Substitutions in a nanobody against kinesin light chain

The target is kinesin light chain from leotiomyceta, possibly a single domain of it.

Target sequence: MANLASTYWNQGRWKEAESLEVQVMETMKTVLGPDHPDTLTSMANLASTYRNQGRWKEAESLEVQVMETIKTVLGPDHPDTLTSMANLAFTWNSQGRDDKAFELMEQTGV

Starting nanobody (the binder), numbered sequentially like the target: DVQLVESGGGLVQPGGSLRLSCAASESTYIPYPDAWYRQGPGEQRELVAVILLFDSTKYADSVKGRFTISRDNAKNMVYLLMSNLRPEDTAVYYCNRDGSDPWGQGTQVTVSS

All structures and binding outcomes here come from a model's predictions, not from measurements.

Step 1. Does binding get worse or better with Pro31 to Arg, Tyr32 to Leu and Lys58 to Gly in the starting nanobody? Prediction: worse, most likely. In CDR1, Pro31 rests on the target's Phe90, and Tyr32 on its Ala86 and Met105. In CDR2, Lys58 lies against the target's Ser6 and Trp9 and forms a salt bridge with its Glu21. The variant cannot be placed with confidence. Glycine gives up the salt bridge, but any of the three changes could be responsible. The starting design remains the reference for comparison.

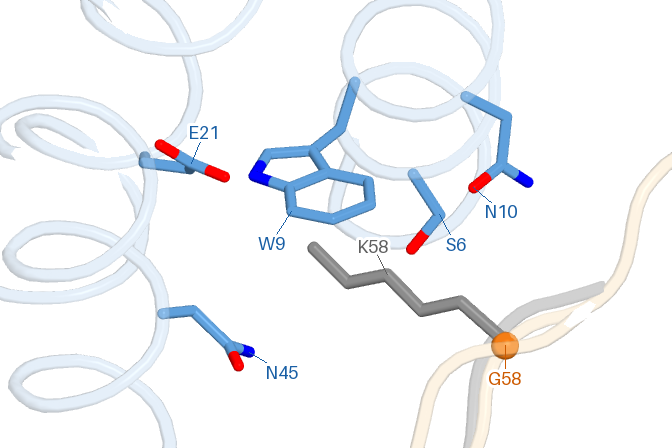
Lys58 to Gly, overlaid on the reference pose near target Ser6, Trp9 and Glu21, with the old side chain gray, the new one orange and target residues blue. Dashes in these pictures mark polar contacts in a single prediction; some don't hold up in repeat predictions, and the text doesn't count them.

Step 2. Should we expect Tyr29 to Gln to leave binding intact, or change it? Prediction: leave it about intact. Neither side chain makes a lasting contact with the target from this CDR1 position, which may be why trading a ring for an amide matters little. The reference keeps Tyr29.

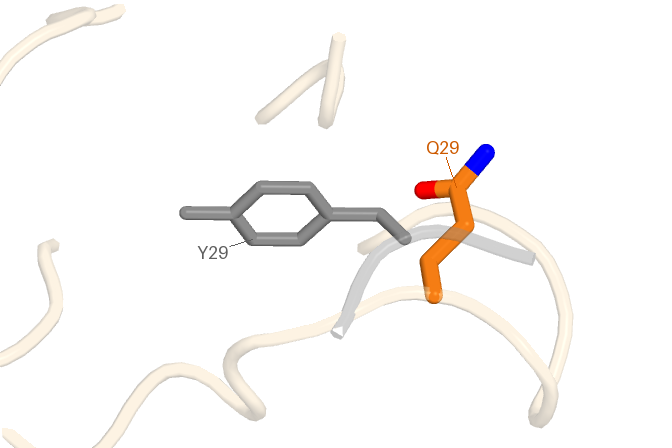
Tyr29 to Gln, with no target residue near enough to be drawn.

Step 3. Does Tyr59 to Lys help or harm binding? Prediction: neither, really. This CDR2 residue hydrogen-bonds to the target's Asn10 through its backbone, and lysine does the same. A backbone bond can survive a very different side chain. The reference is unchanged.

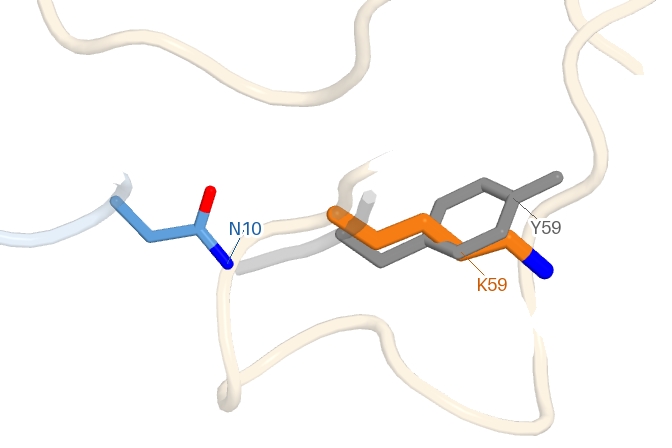
Tyr59 to Lys beside target Asn10.

Step 4. Is the combination of Leu53 to Phe, Ser56 to Phe and Asp98 to Thr deleterious to binding? Prediction: yes, deleterious. In CDR2, Leu53 nestles among the target's Ala44, Ile70, Asp80, Thr83 and Ser84, while Ser56 grazes its Thr41. The binder's Asp98, in CDR3, pairs with the target's Arg51 and touches its Phe90. No reliable pose emerges. The new rings may crowd the interface, and threonine cannot form the salt bridge, but these effects cannot be separated. The reference stands.

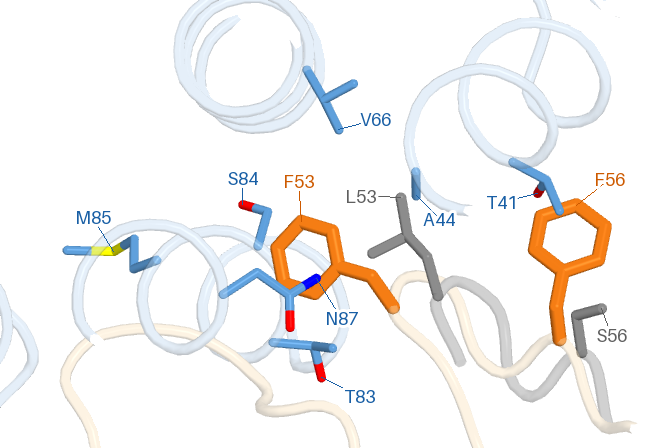
Leu53 to Phe and Ser56 to Phe, overlaid on the reference pose near target Thr41, Ala44, Thr83 and Ser84.

Step 5. Is the variant with Glu26 to Gln, Thr28 to Arg and Ser56 to Arg a weaker or stronger partner for the target? Prediction: stronger, it appears. In CDR1, position 26 stays out of steady contact, while Arg28 keeps threonine's contact with the target's Phe102 and adds a salt bridge to its Glu106. Arg56 reaches further than serine, forming a salt bridge with the target's Asp38 and a hydrogen bond with its Thr41.

Elsewhere, the binder's Lys58 gains a hydrogen bond to target Ser6 but leaves Trp9, and its Leu53 draws away from target Asp80 and Ser84. The new charge pairs plausibly outweigh those losses, although no substitution is tested alone. This variant becomes the reference.

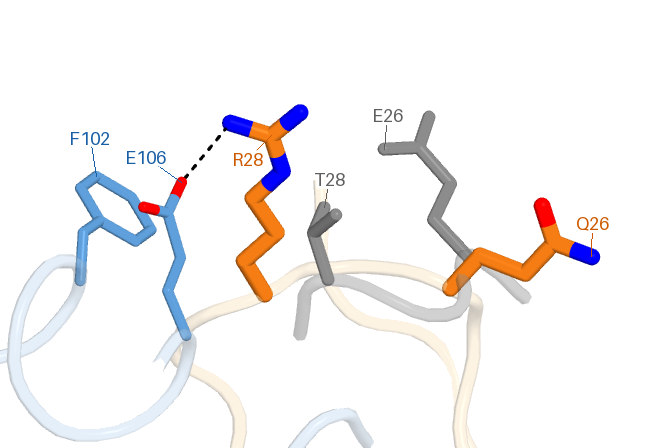
Thr28 to Arg and Glu26 to Gln, shown with target Phe102 and Glu106.

Step 6. Does binding get worse or better with Arg97 to Ile? Prediction: worse, most likely. Arg97, in CDR3, hydrogen-bonds to the target's Asn87 and lies against its Phe90, but also sits near the like charge of its Arg51. With isoleucine, the model settles on no clear pose. The hydrogen bond and arginine's long reach seem to be worth more than relief from the repulsion. The reference keeps Arg97.

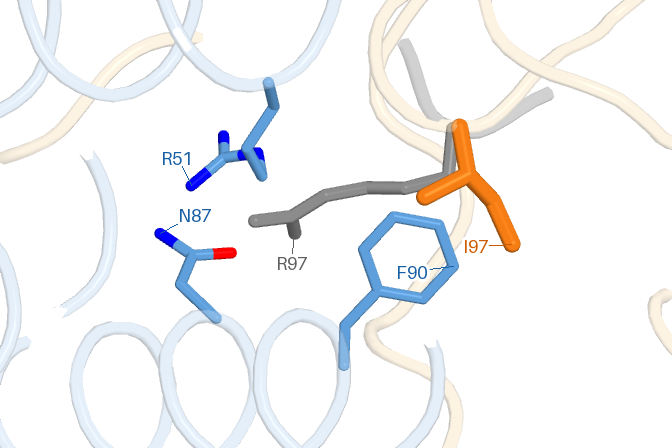
Arg97 to Ile among target Arg51, Asn87 and Phe90.

Step 7. Should we expect Tyr29 to Leu, Phe54 to Val and Arg56 to Asp to leave binding intact, or change it? Prediction: change it, much for the worse. In this reference, Tyr29 touches the target's Asn93, Ala101 and Phe102. Phe54, in CDR2, sits against the target's Pro37, Leu40, Ile70 and Asp80, with a backbone hydrogen bond to that aspartate. The variant's placement is uncertain. Valine would fill less of this mostly nonpolar patch, and Asp56 would face the target's Asp38 with a like charge, so there is more than one plausible cause. None of the three is kept.

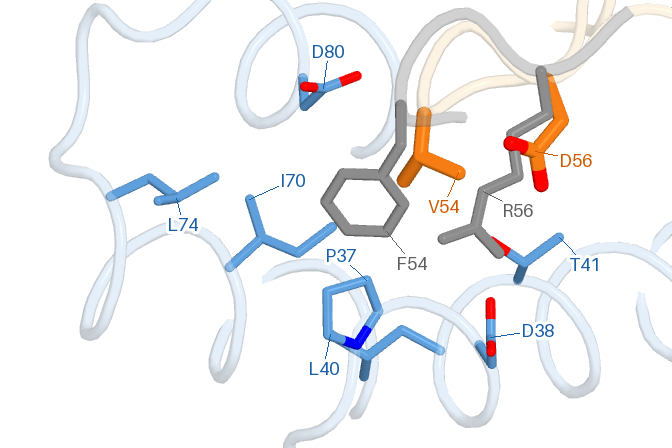
Phe54 to Val and Arg56 to Asp, overlaid on the reference pose near target Pro37, Asp38, Leu40, Ile70 and Asp80.

Step 8. Does Leu53 to Tyr help or harm binding? Prediction: it harms. Leucine fits against the target's Ile70 and Thr83, whereas the tyrosine variant has no dependable pose. This lone substitution suggests that the site suits a compact aliphatic side chain better than a long ring with a polar tip. Leu53 stays.

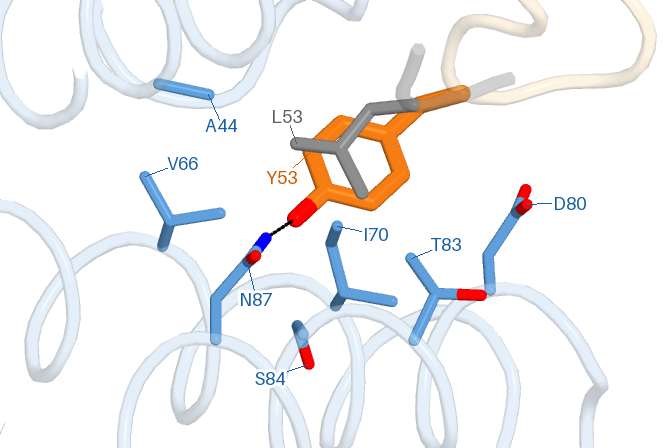
Leu53 to Tyr near target Ala44, Ile70, Thr83 and Ser84.

Step 9. Is the combination of Tyr32 to His, Leu52 to Val and Phe54 to Tyr deleterious to binding? Prediction: yes, severely. Tyr32 covers the target's Ala86 and Met105, while Leu52, in CDR2, only brushes its Asn45. The model cannot place the variant reliably. Histidine is smaller and more polar than tyrosine, and a hydroxyl at position 54 may sit poorly by the target's Leu40 and Ile70, though neither idea is tested separately. The reference holds.

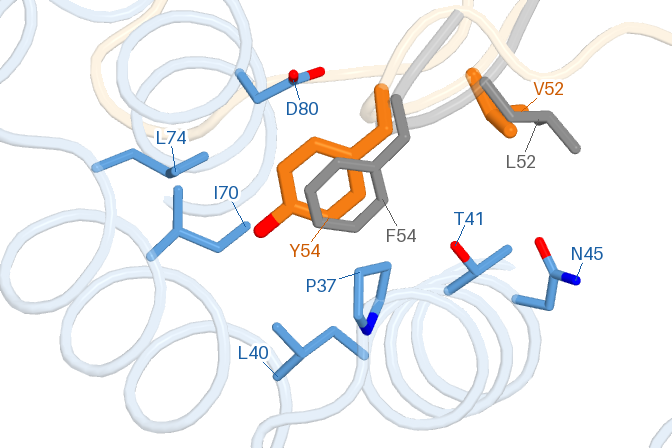
Phe54 to Tyr and Leu52 to Val, overlaid on the reference pose near target Leu40, Asn45, Ile70 and Asp80.

Step 10. Is the variant with Leu53 to Asp, Phe54 to Trp and Ser100 to Phe a weaker or stronger partner? Prediction: much weaker, it appears. Leu53 and Phe54 both lean on the target's Ile70, and Ser100, in CDR3, just grazes its Phe90. No convincing complex is found. Aspartate would bring a charge to a nonpolar contact, and tryptophan may be too large, but the blame cannot be divided. The reference is retained.

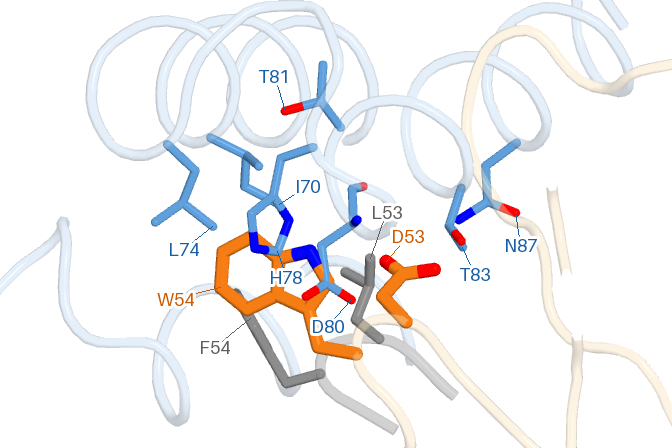
Phe54 to Trp and Leu53 to Asp, overlaid on the reference pose near target Ile70, Leu74, Asp80 and Thr83.

Step 11. Does binding get worse or better with the binder's Asp98 to Glu? Prediction: better, most likely. Glutamate keeps the salt bridge to the target's Arg51 and the contact with its Phe90. It also touches the target's Trp9 and hydrogen-bonds to its Ser48 and Asn52. One extra methylene apparently carries the same charge within reach of more partners, even as the binder's Tyr29 slips off target Phe102. This variant is the new reference.

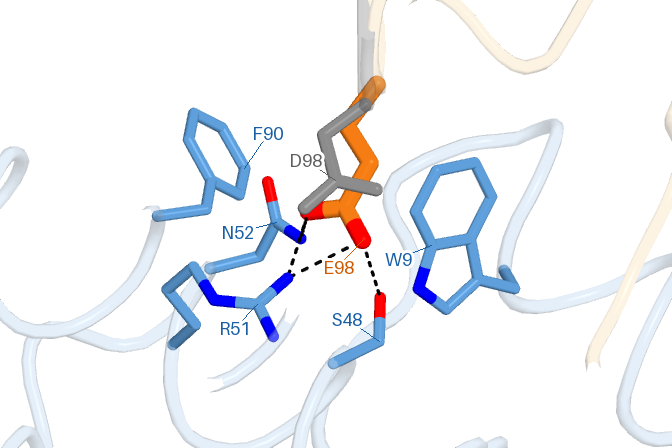
Asp98 to Glu among target Trp9, Ser48, Arg51, Asn52 and Phe90.

Step 12. Should we expect Leu52 to Glu, Leu53 to Pro and Lys58 to Arg to leave binding intact, or change it? Prediction: change it, greatly for the worse. Leu52 skims the target's Asn45, Leu53 now meets its Leu40, Ile70 and Thr83, and Lys58 hydrogen-bonds to its Ser6. The variant's pose is unresolved. Proline could both shrink the nonpolar contact and distort CDR2, though the other changes may contribute. All three are dropped.

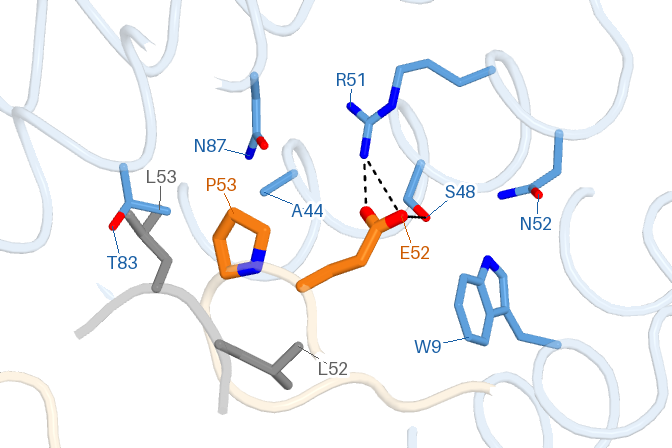
Leu53 to Pro and Leu52 to Glu, shown with target Ala44, Ser48, Thr83 and Asn87.

Step 13. Do Leu53 to Trp, Arg56 to Lys and Glu98 to His together help or harm binding? Prediction: they harm it badly. No trustworthy pose remains. Lysine preserves the positive charge facing the target's Asp38, but histidine removes the negative charge paired with its Arg51. Tryptophan also puts a large ring at position 53, where tyrosine fares poorly alone. Either of the last two could explain the loss. The reference is unchanged.

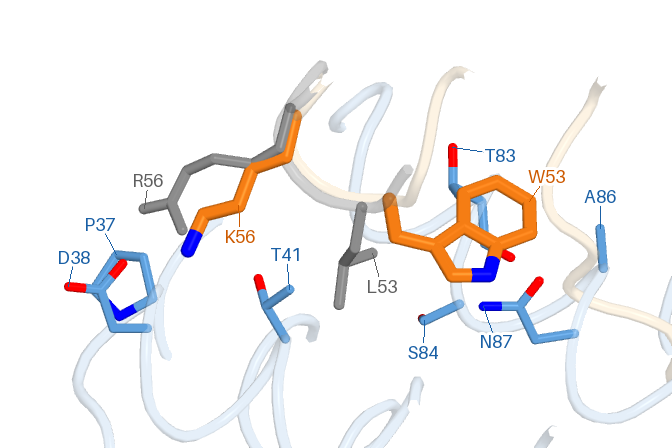
Leu53 to Trp and Arg56 to Lys, overlaid on the reference pose near target Asp38, Thr41, Thr83 and Ser84.

Step 14. Is Phe54 to Arg deleterious to binding? Prediction: yes, strongly. Although the target's Asp38 and Asp80 lie nearby, the variant finds no assured position. The phenyl ring's fit against target Pro37, Leu40 and Ile70 seems to matter far more than any charge pair arginine might offer. Phe54 stays.

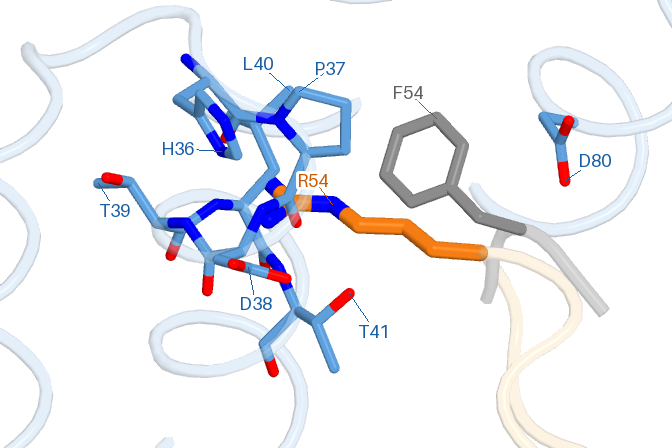
Phe54 to Arg, overlaid on the reference pose near target Pro37, Asp38, Leu40 and Asp80.

Step 15. Is the variant with Ser27 to Gly, Tyr29 to Gln and Leu52 to Arg a weaker or stronger partner? Prediction: stronger, it appears. Position 27, in CDR1, has no stable contact either way, and Arg52 merely brushes the target's Asn45, as leucine does. Gln29 touches the target's Asp98, giving up tyrosine's contacts with its Ala89, Asn93 and Met105.

The binder's Arg28 gains a salt bridge to target Asp99, while its Lys58 loses the bond to target Ser6. A more flexible CDR1 may position Arg28 better, but the contacts do not clearly explain the gain, and Tyr29 to Gln alone is neutral in step 2. All three substitutions enter the reference.

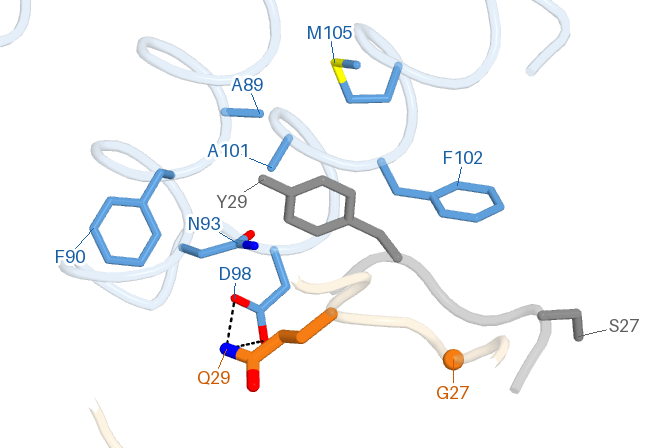
Tyr29 to Gln and Ser27 to Gly, shown with target Ala89, Asn93, Asp98, Phe102 and Met105.

Step 16. Does binding get worse or better with Arg28 to Ser? Prediction: worse, most likely. Arginine pairs with the target's Asp99 and lies along its Phe102. Serine loses the salt bridge and hardly reaches the ring, and a new contact between the binder's Pro31 and target Phe90 does not compensate. Length and positive charge both appear useful here. The reference keeps Arg28.

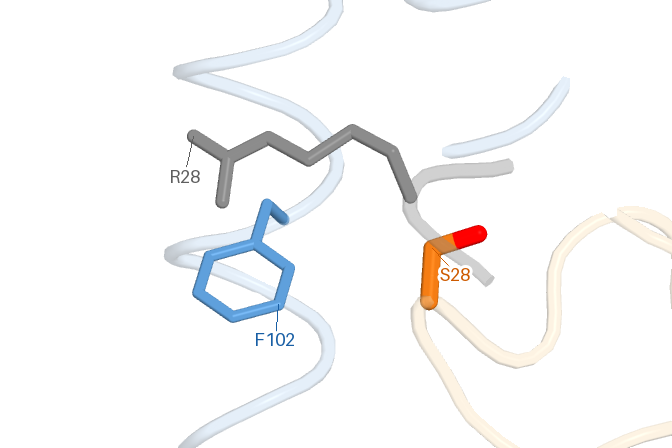
Arg28 to Ser beside target Phe102, with the earlier binder overlaid on the new pose.

Step 17. Should we expect Tyr32 to Ile, Arg56 to Lys and Glu98 to Arg to leave binding intact, or change it? Prediction: change it, far for the worse. The model offers no firm pose. Arg98 would confront the target's Arg51 with a like charge where glutamate forms a salt bridge. That is a likely cause, but the lost ring against target Ala86 and Met105, or the shorter lysine facing its Asp38, may also count. The reference stands.

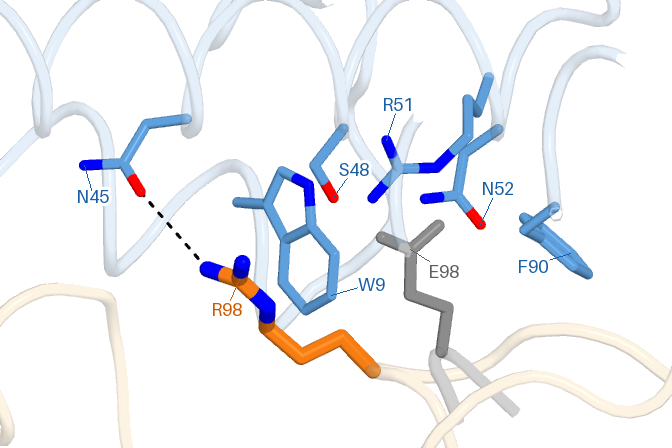
Glu98 to Arg among target Trp9, Ser48, Arg51, Asn52 and Phe90.

The best design overall is the one from step 15. It carries Glu26 to Gln, Ser27 to Gly, Thr28 to Arg, Tyr29 to Gln, Leu52 to Arg, Ser56 to Arg and Asp98 to Glu. It is predicted to bind far better than the starting nanobody, with moderate confidence in the modelled interface.

Final sequence: DVQLVESGGGLVQPGGSLRLSCAASQGRQIPYPDAWYRQGPGEQRELVAVIRLFDRTKYADSVKGRFTISRDNAKNMVYLLMSNLRPEDTAVYYCNREGSDPWGQGTQVTVSS

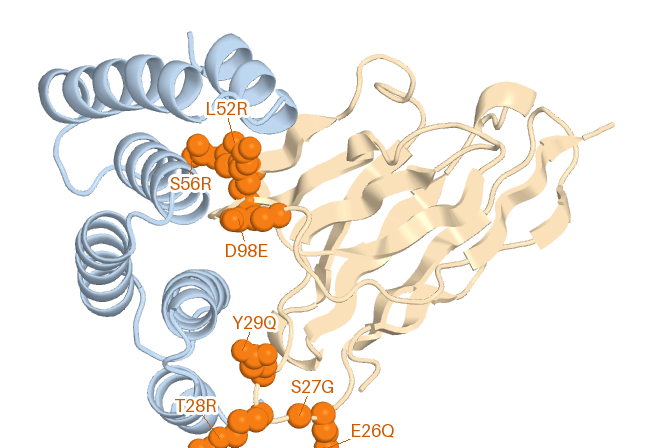
The whole final complex, with the target pale blue, the binder pale orange and side chains that differ from the start as orange spheres.

The predictions favor a binder with a snug nonpolar pair in CDR2: Leu53 against the target's Leu40, Ile70 and Thr83, and Phe54 against its Pro37, Leu40 and Ile70. In CDR3, they favor Glu98, long enough to engage the target's Ser48, Arg51 and Asn52, and Arg97, which meets its Asn87 and Phe90. In CDR1, they favor Arg28 by the target's Asp99 and Phe102.

With less direct evidence, they support Arg56 opposite target Asp38 and Tyr32 over target Ala86 and Met105. The framework's Asn73 hydrogen-bonds to target Pro79 and Thr83 but is never varied. Binder positions 29 and 59 appear more tolerant.

The substitutions to avoid, on these predictions, are tyrosine at 53, arginine at 54, isoleucine at 97 and serine at 28. Every other replacement tried at 32, 53 or 54, and every loss of the negative charge at 98, also fares poorly, though only in combination with other changes.